A surface that mixes nonpolar helices with exposed backbone and acidic side chains poses a chemical problem: a binder must cover the greasy parts without stranding polar groups away from water. Here that surface belongs to (p)ppGpp synthetase I, SpoT/RelA, from the Microgenomates group, and its partner is a 93-residue helical minibinder. All structures and binding effects described are predicted by computation, not measured in a laboratory.

Target sequence, possibly a single domain: MYAPALEFAKLAHHGQKRLSGEPFVNHPMAVAKTLQTWHLDETTVVAGLLHDTVEDGGATRQDLVKEFGEEVTQLVDGVTKITNIRL

Starting binder: QSFKEEVRENLEFLENMLEIFENIAEIIKKLIEKGEKDGKPLSEKLKGKNKDFRLFFINAAIYSDDDDIEEGIENLLNFLKEKIEALKKVLAQ

Modelled complex:
């Protein structure tokens, strides 16, 4: 599940840059690597890799459900809800 | 007042999430201490844990500067507390 998720994330963030000028996809890749270092399950690692693909990327929630299922998608939704509460 | 209603709803959500994540943080601290005694990896001890545990770890990793799980947890909890305080200040105005 990781390799397809990495390809999906690269496509969703295609052409996006951080303020440093590096590819945006490096951020979720680092998150996924940290989760792997903590030995978490593949569902959690994949959700970490995909966590910005809808909010900041070029993907839809429906794209995530179709390719990765509802469990991964619900985790991504939960991360988005926490990180995007703005003043 | 619809803006302040949205802020109040977000505050309730964050306060609930903080309570859940604080409880999980205590569980993880105990599991890490047990792992130091029995040598079993944290991942083995987490088998079968629910969506809230997965969500907790994803967010802890987002706020981690390196692979330090305890630092990630501390940063996550501080992020939630700071956001909660900011929303409370908005409601007080």
């Amino acid at each position: 599940m990781y390799a397809p998720a990495l390809e999906f994330a690269k496509l969703a963030h295609h052409g996006q840059k951080r303020l440093s000028g590096e590819p945006f996809v490096n951020h979720p890749m680092a998150v996924a690597k940290t989760l792997q270092t903590w030995h978490l399950d593949e569902t959690t690692v994949v959700a970490g890799l995909l966590h910005d693909t809808v909010e900041d990327g070029g993907a839809t929630r429906q794209d995530l459900v179709k390719e990765f299922g509802e469990e991964v998608t619900q985790l991504v939704d939960g991360v988005t809800k926490i990180t995007n509460i703005r003043l | 007042q619809s803006f302040k209603e949205e802020v109040r709803e977000n505050l309730e959500f964050l306060e609930n999430m903080l309570e859940i994540f604080e409880n999980i943080a205590e569980i993880i601290k105990k599991l890490i201490e047990k792992g130091e005694k029995d040598g079993k990896p944290l991942s083995e001890k987490l088998k079968g844990k629910n969506k809230d545990f997965r969500l907790f770890f994803i967010n802890a990793a987002i706020y981690s500067d390196d692979d330090d799980i305890e630092e990630g947890i501390e940063n996550l909890l501080n992020f939630l507390k700071e956001k909660i305080e900011a929303l409370k200040k908005v409601l007080a105005q």

Each variant alters the template, meaning the best design so far, and is compared with it. All changes are in the binder.

The first variant combines F57M and D67L. F57 lies against target W38 and L40, while D67 hydrogen-bonds to target T34, touches T37 and makes a backbone hydrogen bond to W38. Predicted affinity holds steady, and the template stays. M57 keeps the same partners, and L67 retains the backbone bond while packing on T34, which may offset the lost polar contact.

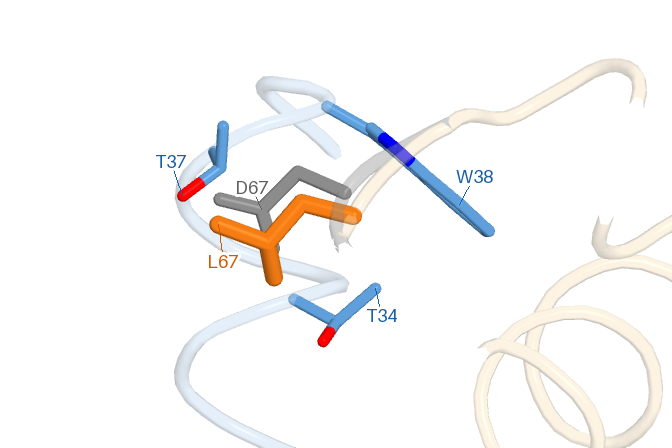
D67L beside target T34, T37 and W38, with the old side chain gray, the new one orange and target residues blue. Dashes in these pictures mark polar contacts in a single prediction; the text follows the consensus of the predictions, so the two can differ.

L55I and L87F alter a helix 3 leucine resting on target G78 and a helix 4 leucine touching the target's own L87. The modelled interaction gets stronger, and this variant becomes the template. I55 reaches target L75, G78 and V79, F87 spreads over I85, R86 and L87, and binder N59 gains contact with I82. Both changes plausibly improve nonpolar coverage, though their contributions cannot be separated.

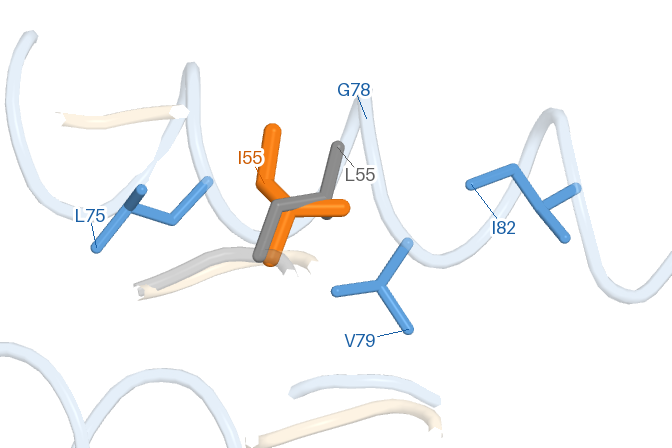
L55I with target L75, G78, V79 and I82.

S64Q and D68L change loop residues that respectively pack on and graze target W38. The variant is expected to be a weaker binder and is set aside. Q64 adds a hydrogen bond to target T34 and L68 remains peripheral, so the contacts do not explain the decline.

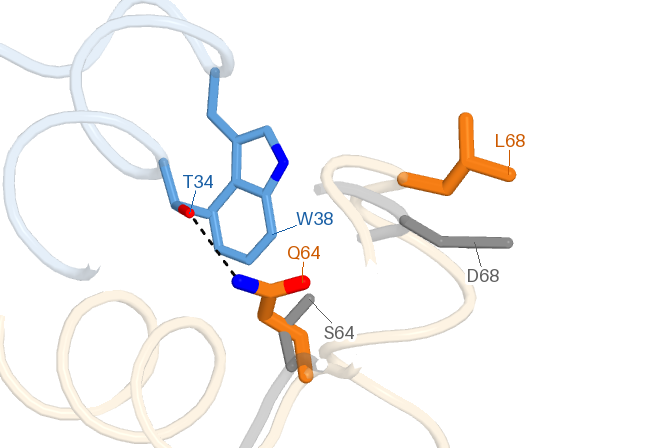
S64Q and D68L near target T34 and W38.

M17H, at a residue skimming target I82, is paired with F57M, again over target W38 and L40. The modelled interaction is about as strong as before, and neither change is kept. H17 packs on I82 and M57 preserves its contacts, suggesting that position 57 need not be aromatic.

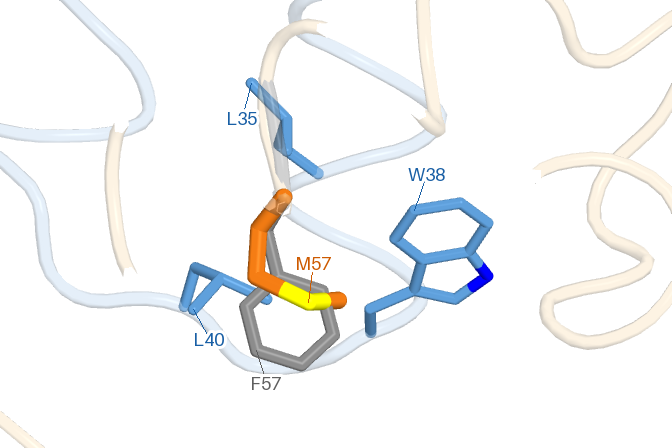
F57M with target L35, W38 and L40.

I62V shortens a side chain lying on target V31 and H51, and Y63F removes the hydroxyl from one that brushes target T83. Predicted affinity is essentially level, leaving the template in place. V62 still reaches both partners and F63 has no steady target contact, so the deleted groups appear to contribute little.

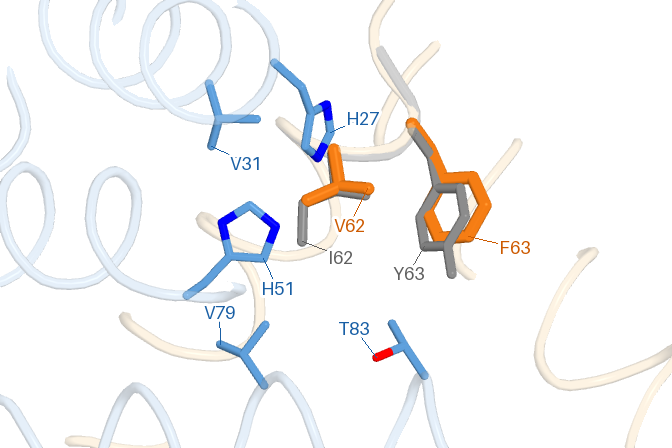
I62V and Y63F with target H27, V31, H51, V79 and T83.

R54N and A60D both fall in helix 3. R54 forms salt bridges with target D41 and E71, hydrogen-bonds to T44 and packs on L75, while A60 sits against target W38. By the model, this variant is far less likely to bind, and it is dropped. No reliable bound arrangement emerges, so new contacts cannot be assigned. Losing the arginine's charge and reach, or pressing a carboxylate against tryptophan, could each be costly.

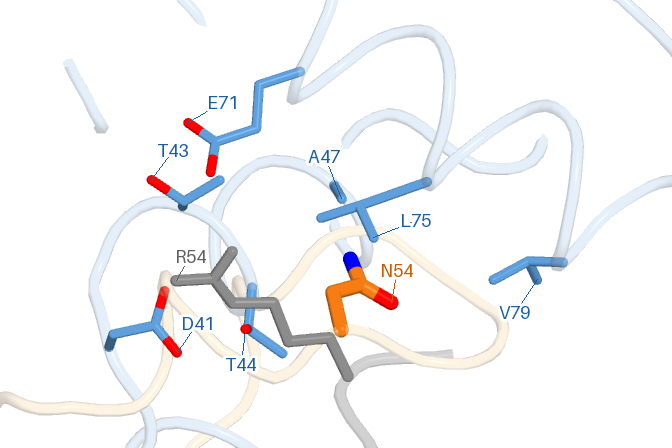
R54N, laid onto the earlier design's pose, with target D41, T44, E71 and L75.

In helix 2, S43L replaces a serine touching target H39, and L46F a leucine grazing target L40. Predicted affinity barely moves, and the template is retained. L43 only brushes target W38 and F46 finds no steady partner, so the added bulk seems to go unused.

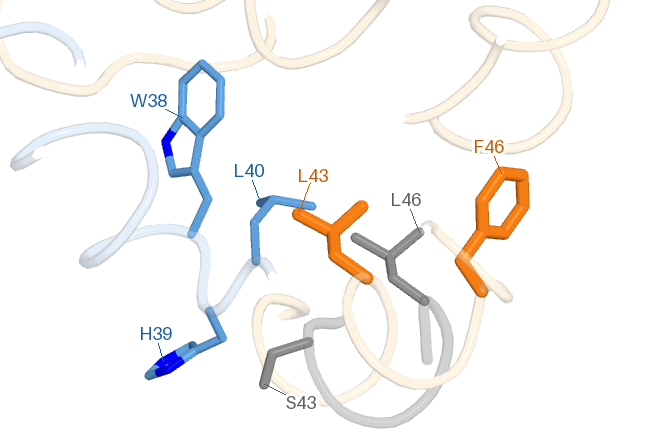
S43L and L46F near target W38, H39 and L40.

I55F enlarges the residue covering target L75, G78 and V79, and D68E lengthens one at the fringe of target W38. The modelled interaction gets weaker, so both are discarded. E68 stays marginal, while F55 trades L75 for I82, and binder I58 and N59 lose contact with target G48 and I82, respectively. The ring may be too large for close packing between the helices.

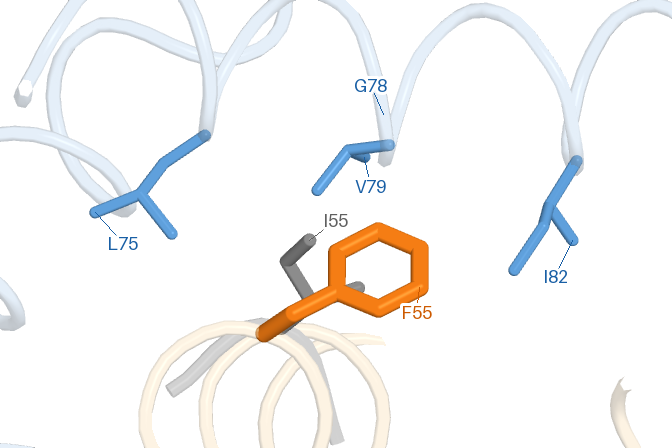
I55F with target L75, G78, V79 and I82.

I55Y acts on the same helical contact and comes with F87W, where phenylalanine covers target I85, R86 and L87. Predicted affinity falls sharply, and the template is unchanged. Y55 hydrogen-bonds to the backbone of target Q74 but leaves V79. W87 keeps its partners, yet binder K83 loses its hydrogen bond to the target I85 backbone. Either larger ring could be displacing neighboring contacts.

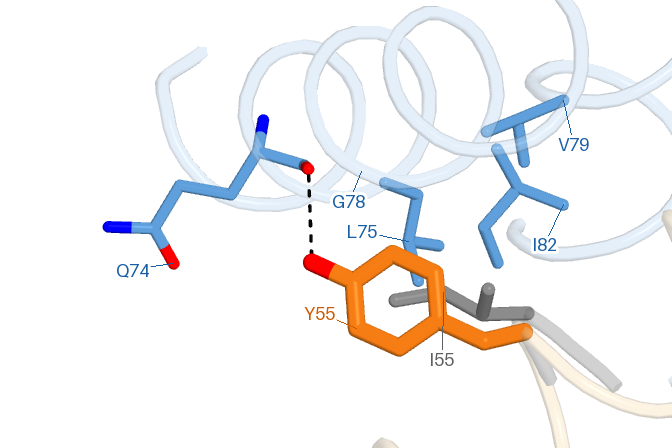
I55Y with target Q74, L75, G78, V79 and I82.

E19K reverses a charge with no steady target contact, and S64F replaces the serine against target W38. The result, expected to be a much weaker binder, is not kept. K19 remains off the interface and F64 only skims target T34 and W38, while binder D67 loses its bond to T34 and R54 its bridge to target E71. Bulk at position 64 may distort the loop, although the charge reversal could also matter.

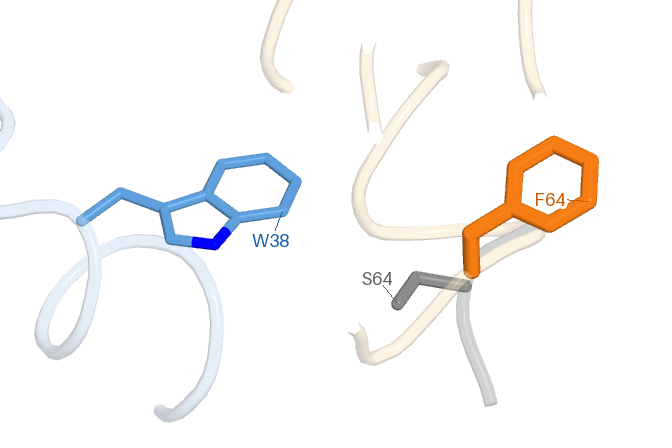
S64F beside target W38.

I58Q alters the isoleucine seated among target T44, A47, G48 and V79, and S64H the serine on target W38. The modelled interaction gets much weaker, and the variant is rejected. Q58 bonds to the T44 backbone and keeps V79 but leaves A47 and G48, while H64 makes only glancing contacts. An amide probably repays its burial poorly in this nonpolar hollow, and position 64 may again be crowded.

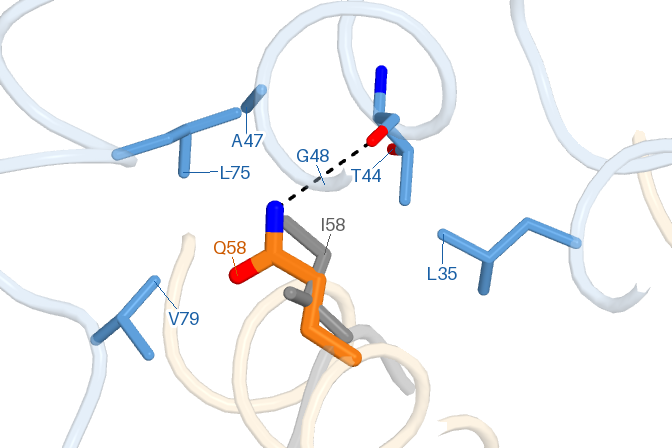
I58Q among target L35, T44, A47, G48, L75 and V79.

N10E and A60G change residues packed on target I85 and W38, respectively. Predicted affinity falls, and the template stands. Both contacts become slight, and binder K83 loses its bond to the I85 backbone. Glycine removes a packing methyl and tends to destabilize helices, while glutamate may be too long to settle against I85.

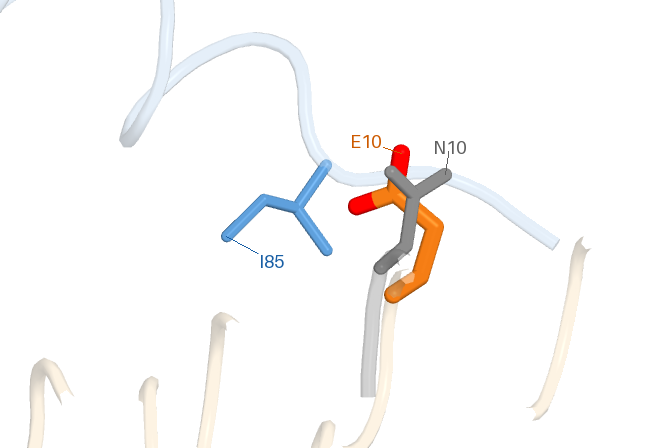
N10E beside target I85.

F57I changes the ring over target W38 and L40, and L80H a leucine just touching target I82. The model finds binding about equally likely, so neither is adopted. H80 has no steady target contact and I57 keeps both partners, again suggesting that various sizable nonpolar groups serve at position 57.

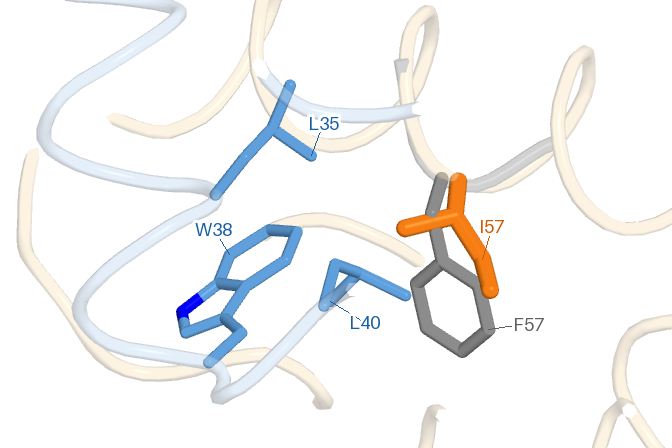
F57I with target L35, W38 and L40.

N10K and L14K put lysines at helix 1 positions that both rest on target I85. This variant is less likely to bind, by the model, and is passed over. K10 bonds to the backbone of target R86, and K14 to that of K81 and N84, but I85 loses packing from both, as well as from binder F13. Exposed hydrogen bonds seem a poor exchange for covering an isoleucine.

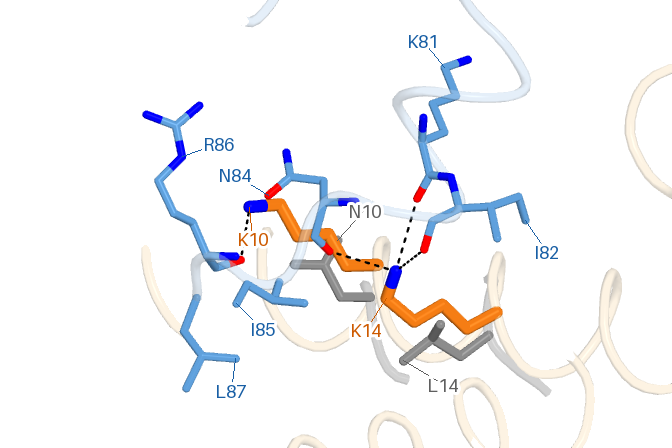
N10K and L14K with target K81, N84, I85 and R86.

R54Q neutralizes the arginine bridging target D41 and E71, and A61N enlarges the alanine tucked against target T34, L35 and W38. The modelled interaction weakens, and the template persists. Q54 hydrogen-bonds to D41 and T44 without forming salt bridges, and N61 retains only T34. Lost charge pairing and a polar group in a tight nonpolar space are both plausible causes.

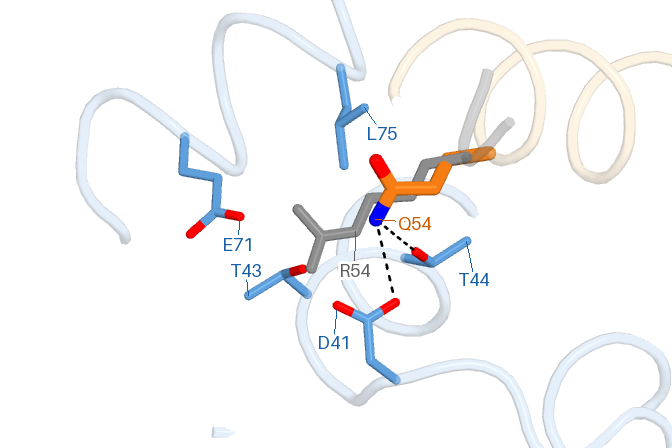
R54Q with target D41, T44, E71 and L75.

N10D changes the asparagine on target I85, and S43R the serine on target H39. Predicted affinity rises, and both changes enter the template. D10 keeps the I85 contact. R43 hydrogen-bonds to the H39 backbone, partly through its own main chain, and packs on target L40 and D41. Binder L42 also meets L40, although R54 loses its bridge to target E71. A closer grip on this loop may explain the gain, but neither change is tested alone.

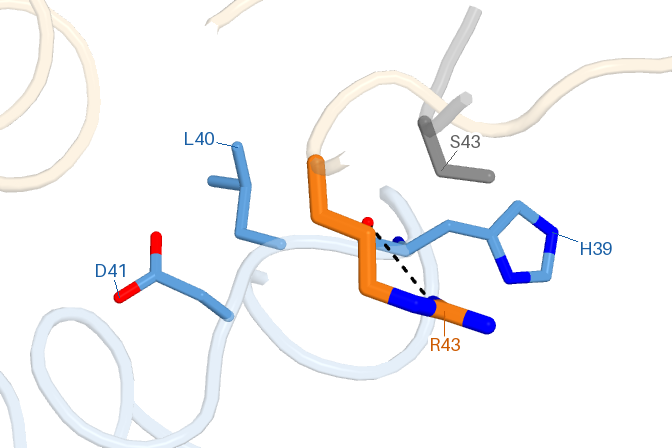
S43R, with the old binder laid onto the new pose, beside target H39, L40 and D41.

The best design overall carries N10D, S43R, L55I and L87F. It has a confidently modelled interface and is expected to be a stronger binder than the start.

Final binder: QSFKEEVREDLEFLENMLEIFENIAEIIKKLIEKGEKDGKPLREKLKGKNKDFRIFFINAAIYSDDDDIEEGIENLLNFLKEKIEAFKKVLAQ

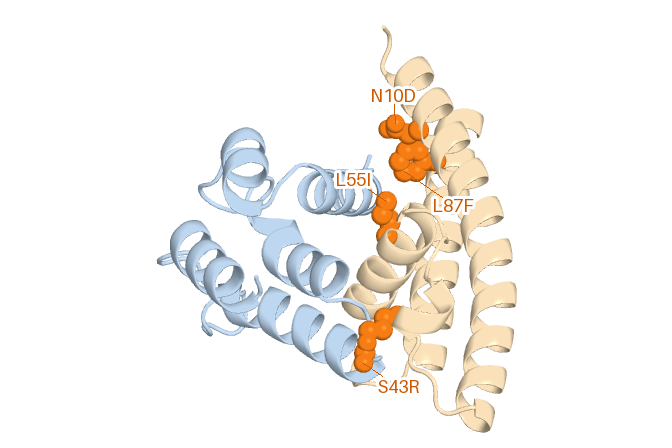
The final complex, with the target pale blue, the binder pale orange and side chains differing from the start as orange spheres.

For this target, the predictions favor a closely fitted nonpolar face on binder helix 3: isoleucine at 55 and 58 against the target helices bearing T44 and V79, and alanine at 60 and 61 against target W38. Position 57 accepts phenylalanine, methionine or isoleucine, and 62 accepts isoleucine or valine. Binder F13, L14, F87 and a short polar residue at 10 cover the target stretch around I85. Arginine is favored at 54, where it pairs with target D41, and at 43, where it holds the target H39 loop.

Because every change comes with a partner, the cautions are inferences. The predictions disfavor rings at 55, enlargement of S64, polar groups at 58 and 61, glycine or aspartate at 60, loss of R54, and long charged side chains at 10 and 14. Above all, they disfavor gaining a hydrogen bond at the expense of nonpolar packing.